A phenylalanine on a helix of the target sat at the heart of this site, with side chains from two of the binder's three helices gathered around its ring. The target was the staphylobilin-producing heme oxygenase of Staphylococcus saprophyticus subsp. saprophyticus, and the binder was a 73-residue minibinder. All structures and binding effects described here were computed, not measured.

Target sequence: MYVVTNRIDVKKGFAEKMAPKFTQGGKIQELEGFQKVEVWLIDDEADYDQMYINTWWDSEDDFKGWLKSDAFKEAHEGKSKTKSDDSPILGNKVVKANVISELS

Starting binder: NSEEEREEKRELRESIRGLLFLIMRVSESVGQERELRSAIRYFRSVLESPGASVKELREAKELAIDVLSELVQ

Predicted structure:
């Protein structure tokens, strides 16, 4: 089992509004090997909110497969530039891990 | 130097992939897949380009953050 965590730093107070949009159902539940998604709000005293958007997959290859399965024939360059200075998202970092032991 | 640049490119590509995954998920959830097709194609093309410069990757990451921000607000 493979876990991919998108660690998203956001302005303090924005995490609760954003979080439901990451866990709404849809086509992601049909992806091969997709197991679960959860959004964690990290319990700390920082001046910003840190969210961990965790996805569980049967394997690393299944996670990588979503990019290929969404390789719908529209390989077309599109330049869409939007400038925003008021973005609540401060940064992101991706962490990947294998589950090597579990109890449920 | 070129080793630092190579490492920065890898980190930028990983960040863009993570953001693109979230953009695609959320755009489906909020019913904006059509509006974001051009942006999604752009991010995909940047990730598939072996010759993308550090500048191009930084710009793509900044745009991905902005796109995701608008979707989740």
């Amino acid at each position: 089992m493979y876990v991919v965590t998108n660690r998203i730093d956001v302005k303090k107070g924005f995490a609760e509004k954003m979080a439901p949009k990451f866990t709404q159902g849809g086509k992601i539940q049909e992806l091969e090997g997709f197991q679960k998604v959860e959004v964690w709000l990290i319990d700390d005293e920082a001046d910003y909110d840190q969210m961990y958007i965790n996805t569980w997959w049967d394997s690393e290859d299944d996670f990588k497969g979503w990019l290929k399965s969404d390789a719908f024939k529209e390989a077309h360059e599109g330049k869409s530039k939007t400038k925003s200075d008021d973005s609540p998202i401060l940064g992101n970092k991706v962490v990947k891990a294998n589950v090597i032991s579990e109890l449920s | 130097n070129s080793e630092e640049e190579r490492e920065e490119k890898r980190e930028l590509r990983e960040s863009i992939r993570g953001l693109l995954f979230l953009i695609m998920r959320v755009s489906e959830s909020v019913g904006q897949e059509r509006e974001l097709r051009s942006a999604i194609r752009y991010f995909r093309s940047v990730l598939e380009s072996p010759g993308a410069s550090v500048k191009e990757l930084r710009e793509a990451k900044e745009l991905a953050i902005d796109v995701l921000s608008e979707l989740v607000q």

The first trial changed S to R at position 45, in the binder's second helix, and predicted binding was higher. The serine had no steady partner, whereas the arginine just reached target H76. Its length may have helped, though so light a contact hardly explained the gain. This design became the incumbent, the base for further edits.

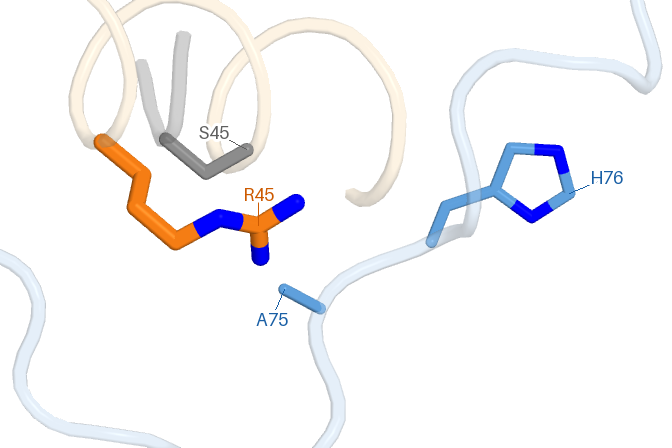
S to R at position 45 beside target A75 and H76, with the old side chain gray, the new one orange and target residues blue. These views use one predicted model apiece and draw its polar contacts as dashes; a bond that most other predictions lack is treated as absent in the text.

The second trial combined L to Y at position 22, D to V at position 66 and Q to K at position 73, and binding was expected to be weaker than the incumbent's. In helix 1, L22 had nestled among target N6, I8, F22 and I53, while D66 in helix 3 grazed target T82 and K83 and the terminal Q73 rested on target P88. The variant could not be placed reliably and was dropped. Crowding by the tyrosine was plausible, but no edit could be singled out.

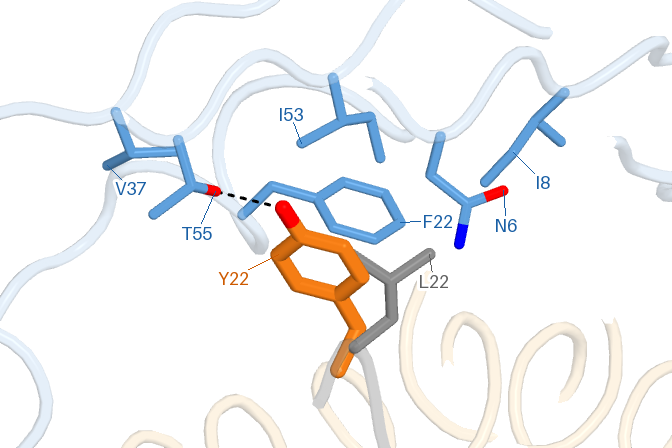
L to Y at position 22, among target N6, I8, F22 and I53.

Next came E to Q at position 28, K to H at position 61 and V to K at position 72, with a predicted loss of affinity. In helix 1, Q28 lost the glutamate's hydrogen bond to the backbone of target K27, and binder E33 lost its salt bridge to that lysine. In helix 3, H61 gained a hydrogen bond to target N92, but position 72 left target M18 and F22 for K21 and P88. A charge may have suited that hydrophobic patch poorly. None of the edits was kept.

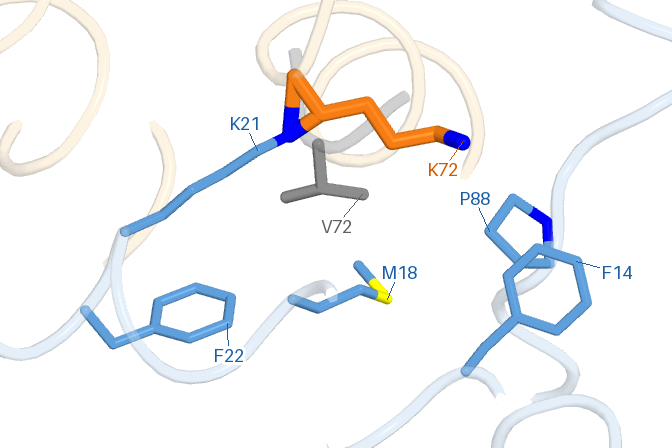
V to K at position 72, near target M18, K21, F22 and P88.

With R to L at position 25, recognition of the target was predicted to improve. The arginine in helix 1 had leaned on target I28, and the leucine reached both I28 and F22. Nearby, binder F21 picked up target F63 and binder M24 picked up target L67. A compact hydrocarbon probably matched these nonpolar surroundings better than a long, charged side chain. The leucine was carried forward.

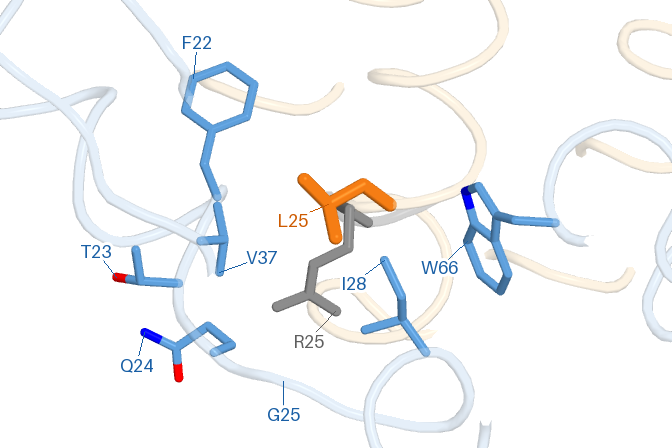
R to L at position 25, with target F22, I28, V37 and W66.

Applied to the incumbent, G to A at position 18 disfavored binding in the model. The glycine in helix 1 had lain lightly against target N6 and V94. Alanine packed against V94, but binder S15 lost its backbone hydrogen bond to target N92, and binder F21 left target F63. Even a methyl group may have been enough to shift this closely seated helix, and glycine stayed.

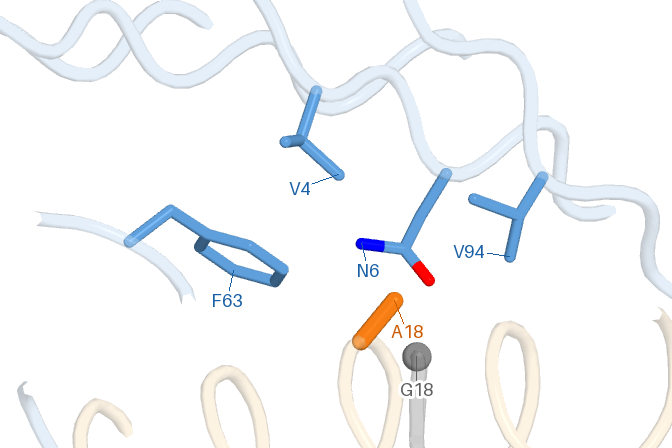
G to A at position 18, facing target V4, N6, F63 and V94.

For L to N at position 22 together with V to Q at position 30, both in helix 1, computed affinity came out slightly ahead. The asparagine gave up target I8 but kept N6, F22 and I53, and added a hydrogen bond to N6. An amide could plausibly satisfy the polar member of this otherwise greasy pocket. Binder Q30 only skimmed target K21, as the valine had, along with Q24. Both edits were retained, their separate contributions unknown.

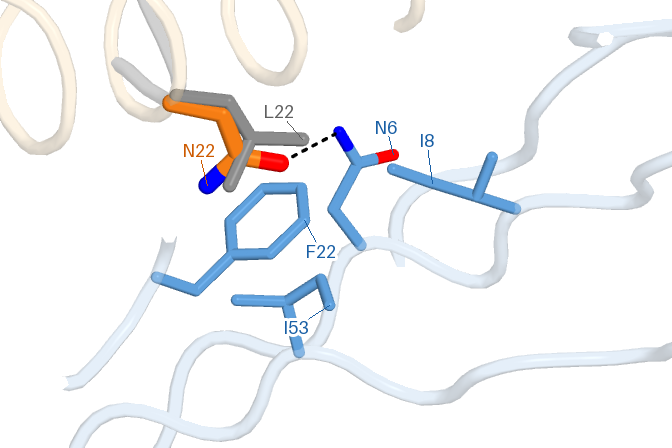
L to N at position 22, surrounded by target N6, I8, F22 and I53.

For E to I at position 33, in helix 2, predicted binding was lower. The glutamate had formed a salt bridge with target K27 while lying against F72. Isoleucine kept F72 and added target A71, but extra packing apparently could not repay the lost charge pair. The incumbent stood.

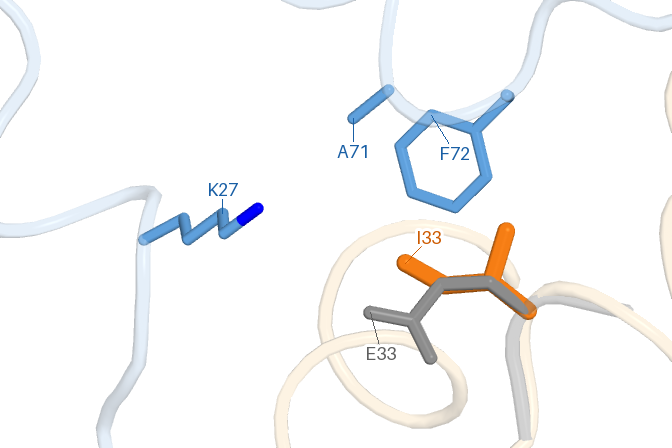
E to I at position 33, beside target K27, A71 and F72.

The eighth trial made three edits in helix 1: S to N at position 15, N to E at position 22 and M to I at position 24. Expected binding was on par with the incumbent's. Position 15 kept its backbone hydrogen bond to target N92 but lost the one from its side chain. Binder E22 reproduced the asparagine's contacts, including the bond to target N6, and I24 held target W66 and F72 while releasing L67. The main interactions seemed to survive, but the edits were not adopted.

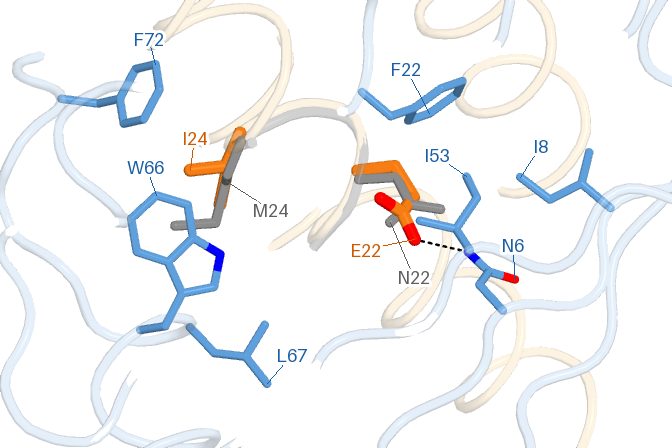
N to E at position 22 and M to I at position 24, with target N6, F22, W66, L67 and F72.

For R to E at position 37, the prediction was essentially no change in affinity. Both side chains reached from helix 2 to target F72 and E74, and the glutamate added hydrogen bonds to the backbone of target A75 and H76. Such bonds to a loop may do little more than replace bonds to water. The arginine remained.

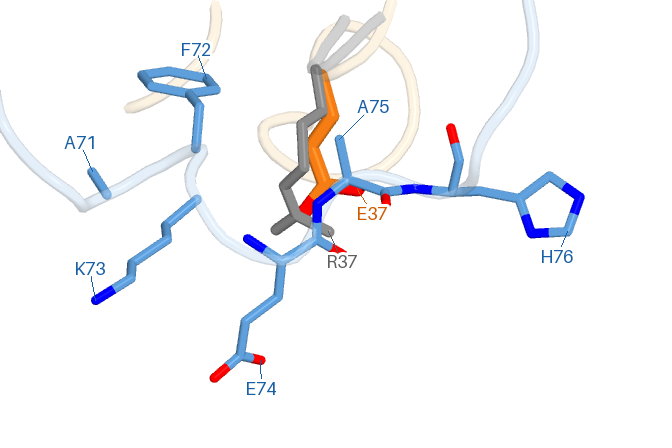
R to E at position 37, alongside target F72, E74, A75 and H76.

With E to Q at position 70, in helix 3, modelled recognition continued about unaltered. The glutamate had brushed target K81 and S84, and the glutamine bonded to the backbone of target T82. Elsewhere, binder S15 lost its bond to the backbone of target N92, so gains and losses may have cancelled. The edit was left behind.

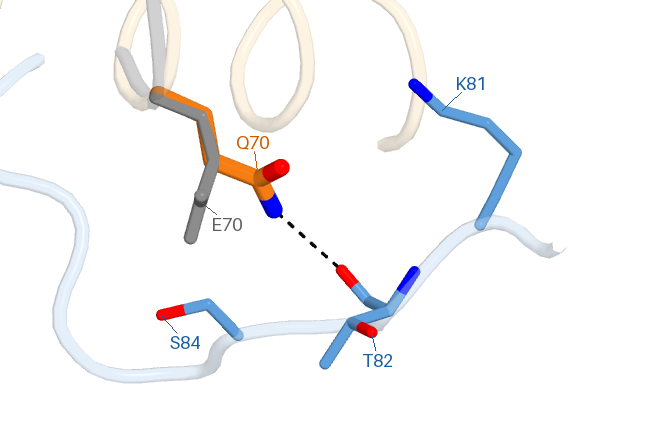
E to Q at position 70, near target K81, T82 and S84.

Changing L to V at position 68 was computed to disfavor binding. Either residue in helix 3 touched target F22 and I89, but with valine, binder S15 and G18 lost their hydrogen bonds to target N92 and N6, respectively. The shorter, beta-branched side chain, less comfortable in a helix, may have altered how the whole bundle sat. Leucine was kept.

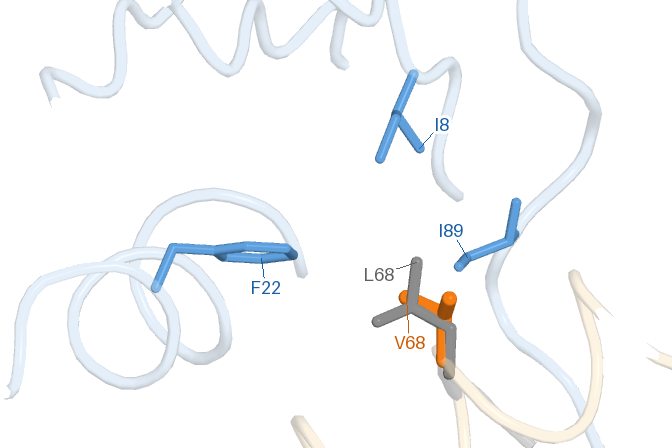
L to V at position 68, with target I8, F22 and I89.

The twelfth trial brought F to L at position 21, L to Y at position 63 and V to A at position 72, and predicted affinity came out ahead. In helix 1, L21 kept target F63, W66 and L67 while letting go of T55 and W57. In helix 3, L63 had scarcely reached target K81, whereas the tyrosine lay against K79 and bonded to the backbone of S80, a use for both ring and hydroxyl. Binder A72 still covered target M18 and F22, though no longer K21. All three entered the incumbent, and the credit could not be divided.

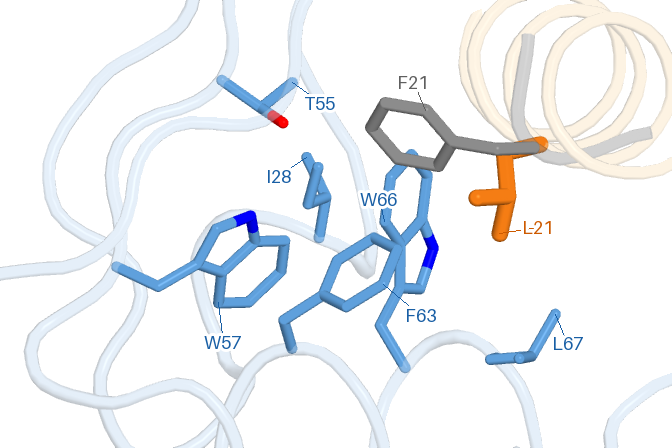
F to L at position 21, among target T55, W57, F63, W66 and L67.

For R to N at position 44, predicted binding was probably lower. From helix 2, the arginine had hydrogen-bonded to the backbone of target L67 and S69, while the asparagine merely rested on target F72. It was presumably too short to reach the same carbonyls, and the incumbent was unchanged.

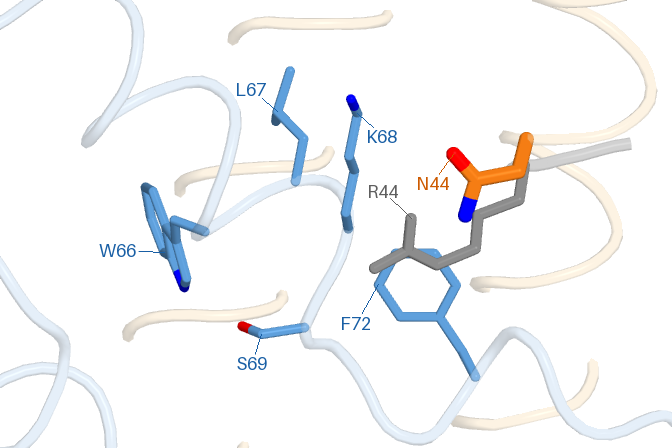
R to N at position 44, near target L67, S69 and F72.

With A to P at position 39, binding was expected to be slightly stronger than the incumbent's. Both residues made only glancing contact with target G78, but the neighboring binder S38 gained a hydrogen bond to the backbone of target H76. Proline usually strains a helix; here it may have nudged helix 2 into a better fit with the loop. It was carried forward.

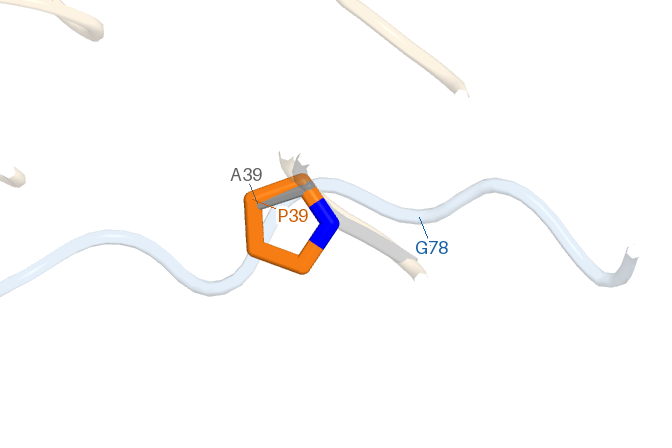
A to P at position 39, next to target G78.

The fifteenth trial joined R to F at position 17, R to S at position 41 and E to D at position 70, for a slight predicted gain of affinity. In helix 1, R17 had hardly met target L67, whereas the phenylalanine packed against F63, L67 and K96, a surface likely to suit an uncharged ring. In helix 2, S41 kept target E77 and traded packing on A75 for a bond to the backbone of E74. In helix 3, D70 turned a faint touch on target T82 into packing against T82 and K83, with a bond to the K83 backbone. Binder E14 lost its salt bridge to target K96. The edits were kept as a set, with no way to apportion the gain.

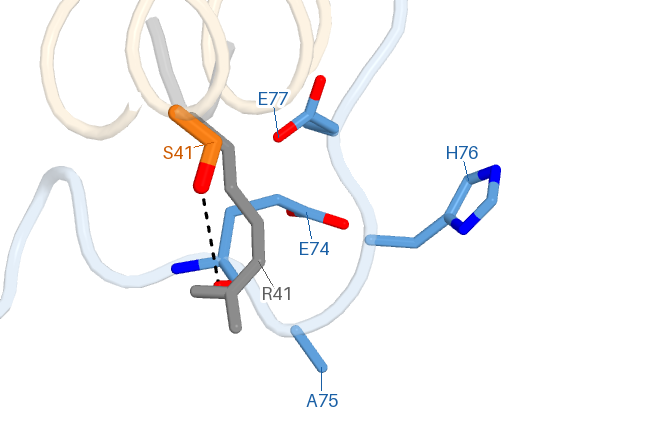
R to S at position 41, with target E74, A75, H76 and E77.

That design was the best of the run, and its predicted binding was far better than that of the start, with a confidently modelled interface.

Final binder: NSEEEREEKRELRESIFGLLLNIMLVSESQGQERELRSPISYFRRVLESPGASVKELREAKEYAIDVLSDLAQ

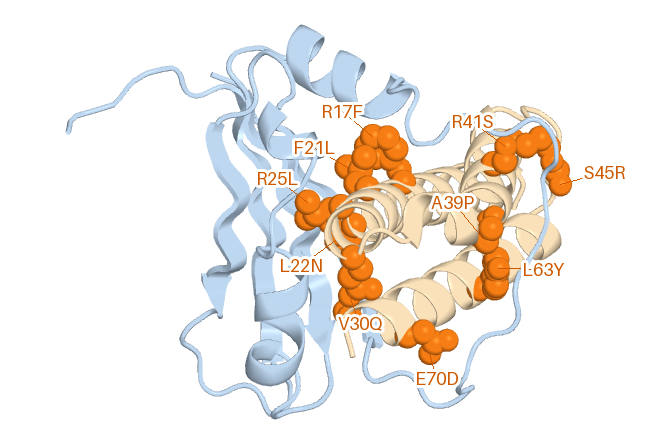
The whole final complex, with the target pale blue, the binder pale orange and side chains that differ from the start as orange spheres.

What the predictions favored against this target was a hydrophobic center with well-fitted side chains. Binder L25, V26, L68 and A72 surrounded target F22, while binder F17, L21 and M24 covered the helix bearing target F63, W66 and L67. The leucines at 25 and 68 had the clearest support, having been tested alone. Against the target's strands, the models preferred glycine at binder position 18 and accepted either asparagine or glutamate at 22 as a hydrogen-bond partner for target N6.

Around that center, they favored a glutamate at binder position 33 to pair with target K27, an arginine at 45, which ended in a salt bridge with target E77, and probably an arginine at 44 to reach the target backbone. Binder P39 helped slightly, and binder S41, Y63 and D70 bonded to the backbone of the target's long loop, although each arrived with other edits. The things to avoid in the binder were added bulk at 18, a shortened side chain at 68 and a hydrophobe in place of the charge at 33. On the weaker evidence of combined edits, the predictions also argued against tyrosine at 22 and lysine at 72.